Researcher: What are we starting from?

Modeller: An antibody Fv against a bactofilin family protein from Campylobacter. Every structure and binding effect here is a prediction, and none of these antibodies has been made or tested.

Target: PTSSSSTETTVINSGSRIEGKFNIASMLQVDGELSRIIHSESIVVIGKNGNLKGEIQADKILVNGYYEGQLEANSLEILAGGVVNGEVSTQKIS

Starting design: VH: EVQLVESGGGLVQPGGSLRLSCAASEFTYSPRYDSWVRQAPGKGLEWVSVIYRGGNTKYADSVKGRFTISRDNSKNTLYLQMNSLRAEDTGVYYCARKTFYDSYYWGQGTLVTVSS VL: DIQMTQSPSSLSASVGDRVTITCQASQDDFFEFNWYQQKPGKAPKLLIFDATNLQTGVPSRFSASGSGTDFTFTISSLQPEDIATYYCHQDSLFSSTFGQGTRLEIK

Here is the predicted structure of the unmutated complex.
């Protein structure tokens, strides 16, 4: 799998399948498959074709694809077509 | 150097209240969460409560409704308000902080004794 | 909640012995797994984080392995200063649970 690295956004491209523990300071865009433990100080976006399974902690999480597991954030936004399965702890859901 | 210092422990009668404080020194990384962990005399470690970076909280079943965790970010201080104390709440209370990069810091503990 | 079953509850061994402590989680979930050492009157000290990683400053005789539900902690050659109680610890977003502890003594 190939990961993209930039000064501002980390991208898991479609077709990638990655497992591990991730500490991401900047924005994370998930358009492929990512699993296990994901920690961010910023925004995590699960794109329409993205699939994230595991523990996620971030400031803001936007779900346009599929998420399963345990989620903690200041805000959670579930876009049309987005799916969240599991436990959620957040200050704001929209 | 990063330090966590607990205070506020003491002797209290059953049904009484105590407020524990945990002052944190300067940290390079933001917290992921702050927690209280306690240890009864001669017993193991028991997680009590957690407050997350965003302010959400959780509690062990044994303390729900009686204990309240809070944090004052301007003072970099964590609190545990303990009400309706029972003999089984006796123990050393540690505060702990896990940072964004998963460094995990413990205080030295403060003793709470609940006894008639 | 995830329960941690730590074995044995106590252990007596000679200096130089290989010591093994096991810990079993009640379910396989997404959590971080740690090992702590605690000496009387002191706060717990982190030895192993994220299942296998040795904390900075911890002697190399300490090691750990495991995944899923089964975790093992090893002291390759026991030293007198290793007398302590050892705890396994699972740490997930919504759960933080310690094993009951293993009290280690020198014969």
């Amino acid at each position: 799998p190939t990961s993209s690295s930039s000064t501002e956004t980390t991208v898991i491209n479609s077709g990638s399948r990655i497992e591990g523990k991730f500490n991401i300071a900047s924005m994370l865009q998930v358009d492929g498959e990512l699993s296990r433990i994901i920690h961010s100080e910023s925004i995590v976006v699960i794109g329409k074709n993205g699939n994230l399974k595991g523990e996620i902690q971030a400031d803001k999480i936007l779900v346009n694809g599929y998420y399963e597991g345990q989620l903690e954030a200041n805000s959670l936004e579930i876009l049309a077509g987005g799916v969240v399965n599991g436990e959620v702890s957040t200050q704001k859901i929209s | 150097e990063v330090q966590l210092v607990e205070s506020g422990g003491g002797l209290v009668q059953p049904g009484g209240s105590l407020r524990l404080s945990c002052a944190a020194s300067e940290f390079t990384y933001s917290p992921r969460y702050d927690s209280w962990v306690r240890q009864a005399p001669g017993k193991g470690l028991e997680w009590v409560s957690v407050i997350y970076r965003g302010g959400n909280t959780k509690y062990a079943d044994s303390v729900k409704g009686r204990f309240t965790i809070s944090r004052d970010n301007s003072k970099n201080t964590l609190y545990l308000q303990m009400n309706s104390l029972r003999a089984e709440d006796t123990g050393v209370y540690y505060c702990a902080r896990k940072t964004f990069y998963d460094s995990y810091y413990w205080g030295q503990g403060t003793l709470v004794t609940v006894s008639s | 909640d995830i329960q941690m079953t730590q074995s044995p509850s106590s252990l007596s061994a000679s200096v130089g012995d290989r010591v093994t402590i096991t810990c079993q989680a009640s379910q396989d979930d997404f959590f971080e797994f740690n090992w702590y050492q605690q000496k009387p009157g002191k706060a717990p000290k982190l030895l192993i984080f994220d299942a296998t990683n040795l904390q900075t400053g911890v002697p190399s005789r300490f090691s750990a392995s495991g995944s899923g539900t089964d975790f093992t902690f090893t002291i390759s050659s026991l030293q007198p200063e290793d007398i302590a109680t050892y705890y396994c610890h699972q740490d997930s977003l919504f759960s933080s649970t310690f094993g009951q502890g293993t009290r280690l003594e020198i014969k």

Researcher: How does it sit?

Modeller: Across the target's strands and neighbouring loops. H: and L: mark heavy and light chain residues, numbered sequentially along each chain, and target residues have no prefix. CDR-H1 reaches H39, E41, E55 and Q57, while CDR-H2 meets E41, E72, S89 and Q91. CDR-H3 covers K21, N23 and H39 through E41. CDR-L1 touches K21 and R36, and CDR-L3 lies along E55 and Q70 through E72.

Researcher: The first step is H:S30A+H:G54N+L:F30H. H:S30 hydrogen-bonds to E41, the H:G54 backbone bonds to Q91, and L:F30 rests on R36, K53 and G54. What happens?

Modeller: Predicted binding is about the same, so the starting design remains the current lead. H:N54 gains hydrogen bonds to E72 and A73, but H:N56 loses its bond to E72 and H:A30 cannot bond to E41. These changes may cancel.

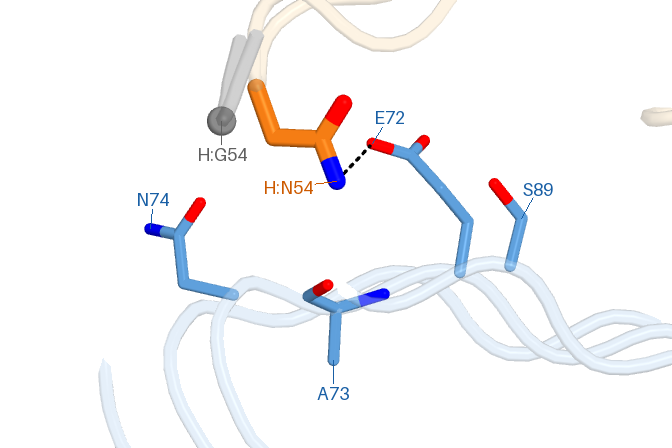
H:G54N near E72, A73 and N74, with the old side chain gray, the new one orange and target residues blue. In every panel, a dashed line is a polar contact in that particular model; some don't hold up in repeat predictions, and the text doesn't count them.

Researcher: Next is H:G55D+H:F100R+L:F30L. H:G55 grazes Q91, H:F100 covers N23 through A25 and H39 through E41, and L:F30 is as before.

Modeller: No real change in binding is predicted, and the current lead stays. H:R100 trades broad packing for a salt bridge with E41, perhaps an even exchange. L:L30 still meets R36 and G54, and H:D55 makes no lasting contact.

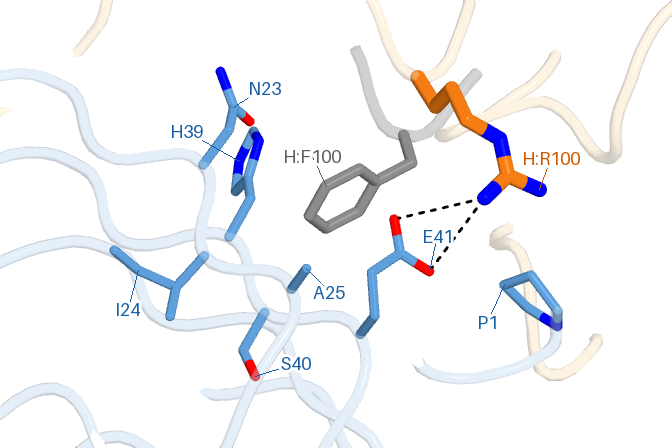
H:F100R with N23, H39 and E41.

Researcher: And H:S30G+H:N56D+L:L93I? Besides the H:S30 bond to E41, this involves H:N56's hydrogen bonds to E72, S89 and Q91, and L:L93's contacts with E55, Q57 and Q70 through E72.

Modeller: It is predicted to impair binding and is dropped. No reliable pose emerges, so the cause is uncertain, though an aspartate beside E72 could be repelled.

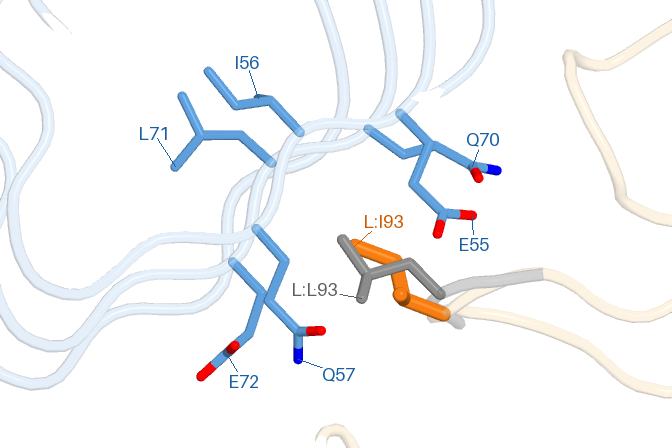
L:L93I with E55, Q57 and Q70 through E72.

Researcher: What about H:G54S alone, where glycine offers only its backbone to Q91?

Modeller: This is predicted to improve binding, and it becomes the current lead. Serine keeps that bond, adds one to E72 and nestles against N74. Its small hydroxyl seems to reach E72 without displacing H:N56, whose bond was lost in the asparagine design.

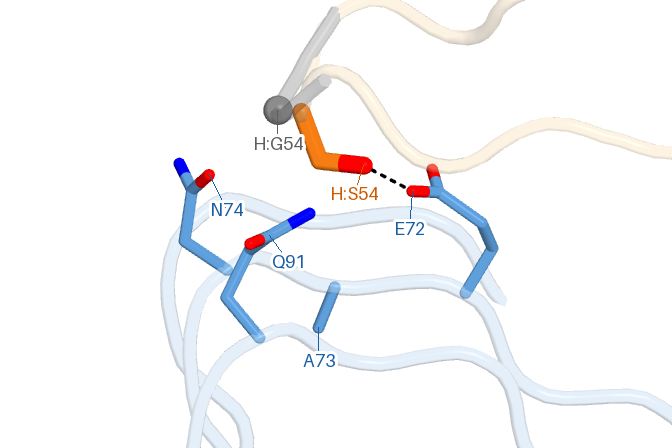
H:G54S with E72, N74 and Q91.

Researcher: In the current lead, H:R53 lies against E41 and forms a salt bridge with it. How does H:R53F fare?

Modeller: The mutation is predicted to diminish binding, so arginine stays. Phenylalanine only brushes E41 and Q57, and H:D102 loses its hydrogen bond to N23. This acidic patch probably prefers a long, positive side chain.

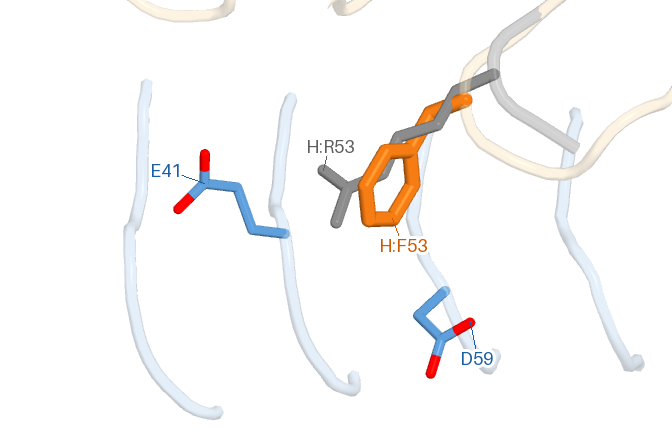
H:R53F with E41 and D59.

Researcher: Then H:F100P+L:S92L+L:F94L. H:F100 covers N23 and H39 through E41, L:S92 skims E55 and Q70, and L:F94 lies on Q70, E72, E87 and S89.

Modeller: Predicted binding holds level, and nothing is carried forward. Both leucines lean on Q70, while proline touches H39 and makes a backbone bond to N23. The new contacts may simply replace those given up.

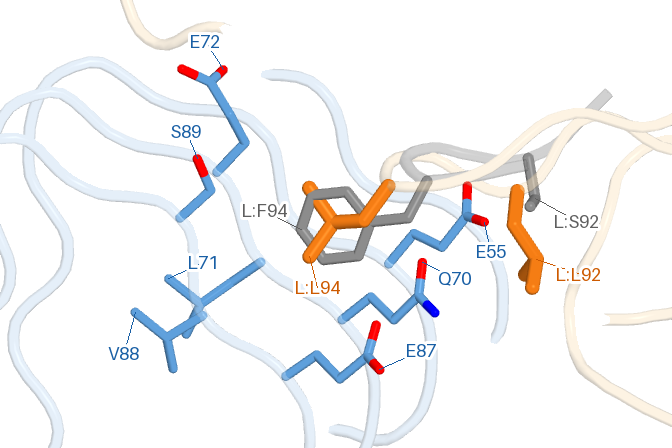
L:F94L+L:S92L with E55, Q70, E87 and S89.

Researcher: What of H:Y52L+L:F30R+L:D50S? H:Y52 sits against E72, L:F30 against R36 and G54, and L:D50 forms a salt bridge with R36.

Modeller: The current lead stands, with little predicted difference in binding. H:L52 still meets E72, but L:R30 finds no stable partner and L:S50 just grazes K21. The contacts with R36 may be dispensable.

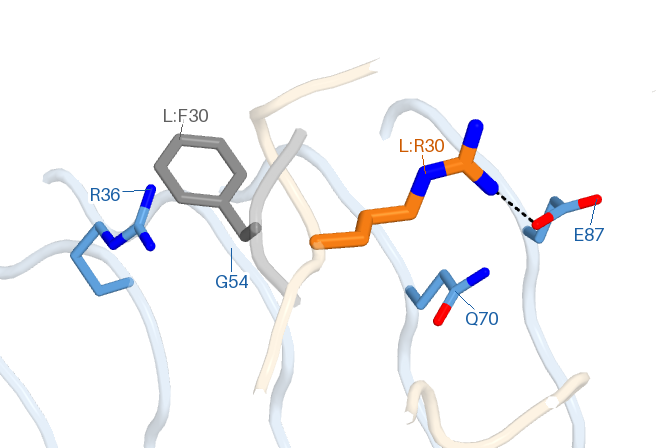
L:F30R with R36 and G54.

Researcher: Now H:R32L+H:Y52F+L:F30Y. H:R32 hydrogen-bonds to H39 and Q57 and pairs with E55. H:Y52 is on E72, and L:F30 on R36 and G54.

Modeller: Together they are predicted to boost binding, and all three enter the current lead. H:L32 gives up the salt bridge but packs against H39 and Q57, keeping a backbone bond to Q57. H:F52 stays on E72, and L:Y30 also reaches K53. Snug packing may suit H:32 better than a flexible charged group, but no mutation is isolated here.

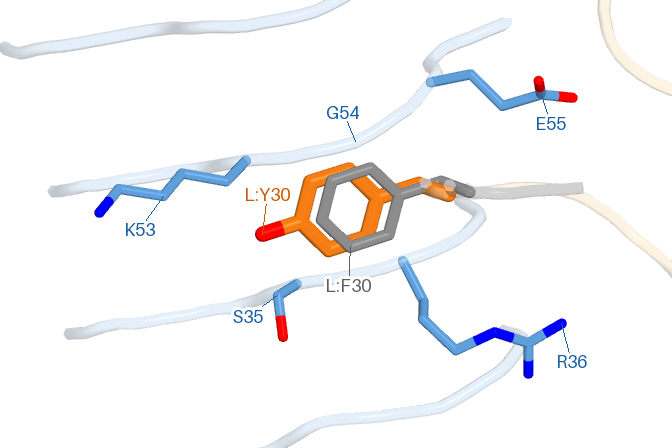
L:F30Y with R36, K53 and G54.

Researcher: L:L93 makes a backbone bond to E55 and fits among E55, Q57 and Q70 through E72. What does L:L93Y do?

Modeller: It is predicted to impair binding, so leucine is retained. Tyrosine gains a hydrogen bond to S89 but leaves Q57, Q70 and L71, and L:F94 loses S89. The ring probably fits this spot less well.

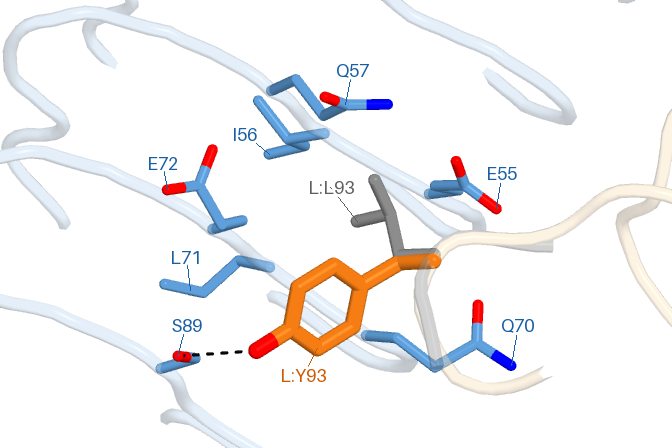
L:L93Y with E55, Q57, Q70 and S89.

Researcher: And H:Y101R, where the tyrosine hardly reaches N23?

Modeller: Binding is predicted to be essentially unchanged, and the mutation is not kept. Arginine makes no lasting contact, which suggests a peripheral position.

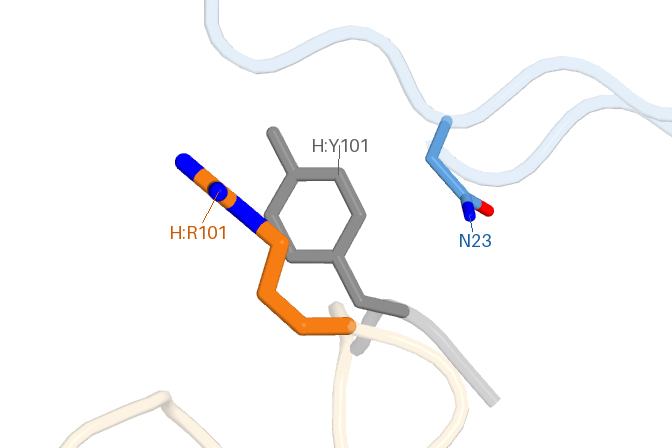
H:Y101R beside N23.

Researcher: Next comes L:F31Q+L:S92R+L:F94L. L:F31 brushes R36 and I37, L:S92 skims E55 and Q70, and L:F94 rests on Q70, E87 and S89.

Modeller: This combination is predicted to improve binding and becomes the current lead. L:R92 forms a salt bridge with E55, which lost its partner H:R32 earlier. L:L94 settles on Q57, Q70 and E72, L:Q31 stays marginal, and L:D50 switches from R36 to K21. The new pairing with E55 is a plausible reason, though the credit cannot be divided.

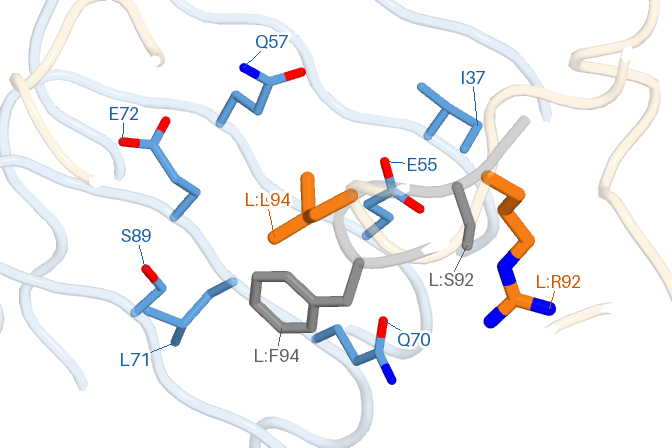
L:F94L+L:S92R with E55, Q57, Q70 and E72.

Researcher: L:E32 pairs with K21 and touches I37. What follows from L:E32Y?

Modeller: Tyrosine is predicted to diminish binding, and glutamate stays. The ring touches both residues but cannot form the salt bridge, which is the likely cost. The H:S30 bond to E41 and a salt bridge between H:R53 and D59 also disappear.

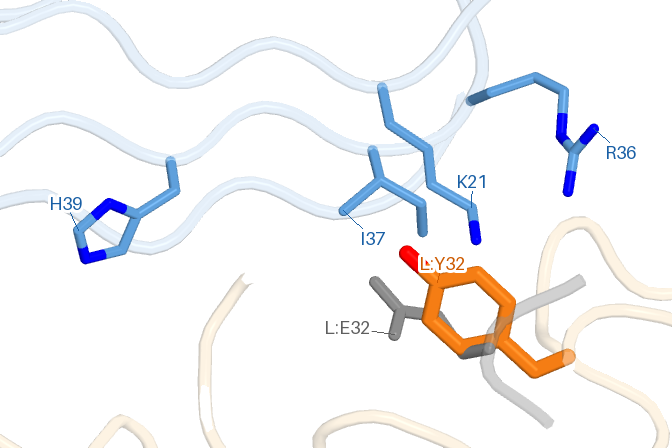
L:E32Y with K21 and I37.

Researcher: What about H:R53K+L:Q31Y+L:E32Y? H:R53 pairs with D59, L:Q31 grazes R36, and L:E32 pairs with K21.

Modeller: That is predicted to impair binding severely, leaving the current lead in place. L:Y31 gains a backbone bond to R36, but both salt bridges go. Lysine only skims E41 and Q57, so positive charge alone may not suffice at H:53.

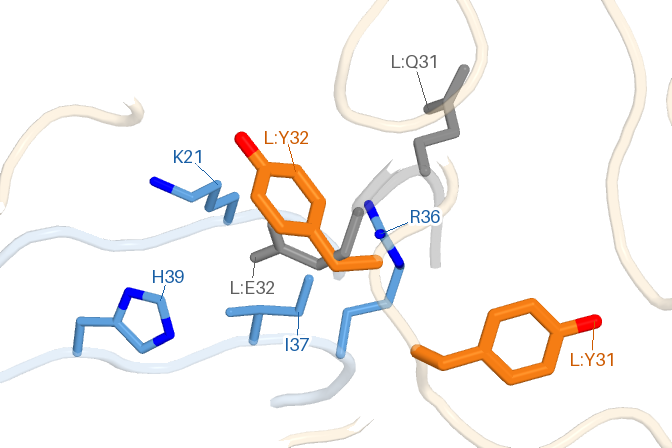
L:E32Y+L:Q31Y with K21, R36 and I37.

Researcher: And H:F100L, replacing the ring that lies over N23 and H39 through E41?

Modeller: It is set aside, as it is predicted to diminish binding. Leucine keeps much of that packing and adds A25, but loses S40, and H:S30 lets go of E41. Since arginine and proline were tolerated alongside other mutations, the contacts do not fully explain this.

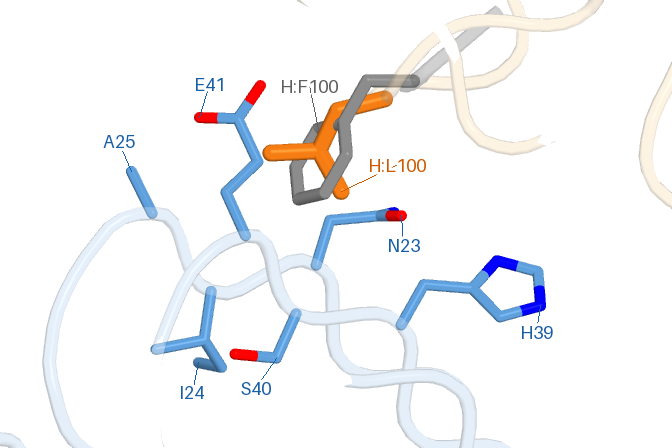
H:F100L with N23, A25 and H39 through E41.

Researcher: Then H:Y33K+L:Q31Y+L:E32Y. H:Y33 has no stable target contact, L:Q31 grazes R36, and L:E32 meets K21 and I37.

Modeller: These mutations are predicted to impair binding and are not adopted. None of the new residues holds the target, and H:F100 now reaches K21 and F22. The antibody appears to shift, losing the L:E32 and H:R53 salt bridges.

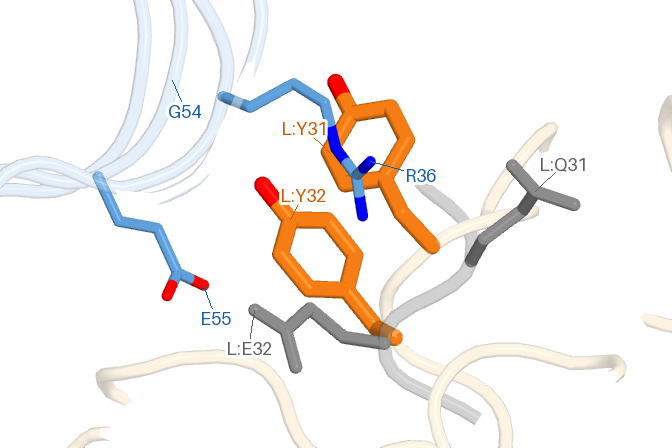
L:E32Y+L:Q31Y near R36, G54 and E55, with the old binder laid onto the new pose.

Researcher: How about H:L32V+H:N56V+L:L93W? H:L32 rests on H39. H:N56 hydrogen-bonds to E72, Q91 and the backbone of A73 and S89. L:L93 bonds to E55 and touches Q70.

Modeller: The set is predicted to diminish binding sharply, so the current lead is unchanged. H:V56 packs against E72, S89 and T90 without the hydrogen bonds, H:V32 leaves H39, and L:W93 lies on E55 through Q57 and E72 instead of Q70. Losing the asparagine's network is a likely cause, though any of the three could contribute.

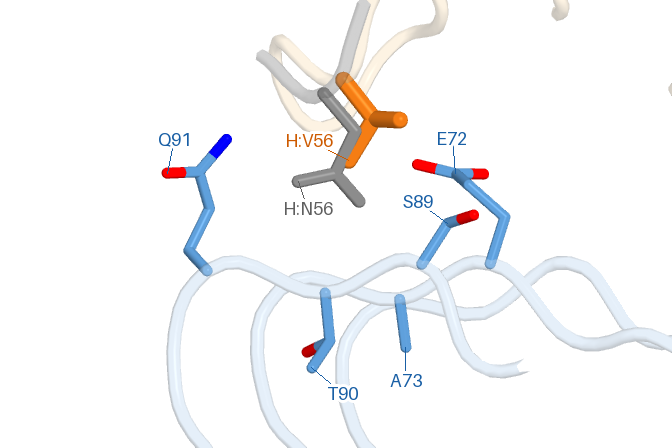
H:N56V with E72, A73, S89 and Q91.

Researcher: Which design is best overall?

Modeller: The one carrying H:R32L+H:Y52F+H:G54S+L:F30Y+L:F31Q+L:S92R+L:F94L. It is predicted to bind far better than the start, with moderate confidence in the modelled interface.

Final design: VH: EVQLVESGGGLVQPGGSLRLSCAASEFTYSPLYDSWVRQAPGKGLEWVSVIFRSGNTKYADSVKGRFTISRDNSKNTLYLQMNSLRAEDTGVYYCARKTFYDSYYWGQGTLVTVSS VL: DIQMTQSPSSLSASVGDRVTITCQASQDDYQEFNWYQQKPGKAPKLLIFDATNLQTGVPSRFSASGSGTDFTFTISSLQPEDIATYYCHQDRLLSSTFGQGTRLEIK

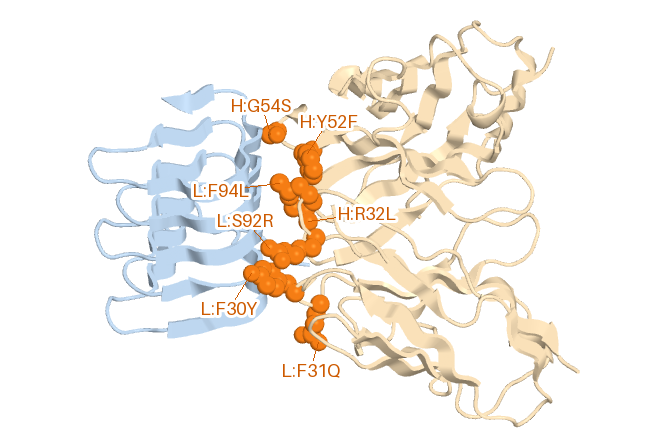
The final complex, with the target pale blue, the binder pale orange and side chains that differ from the start as orange spheres.

Researcher: What does this target want from a binder?

Modeller: The predictions favor matched charges: glutamate at L:32 for K21, supported by L:D50 and H:D102, and arginine at H:53 for E41 or D59. Around E72 they favor small hydrogen-bonding side chains, serine at H:54 and asparagine at H:56. For packing, they favor phenylalanine over leucine at H:100, and leucine at L:93. Arginine at L:92 facing E55, leucines at H:32 and L:94, and tyrosine at L:30 also feature, with support only from combined mutations.

They argue against aromatic rings at L:32, L:93 and H:53 and, less directly, against lysine at H:53 or aspartate or valine at H:56.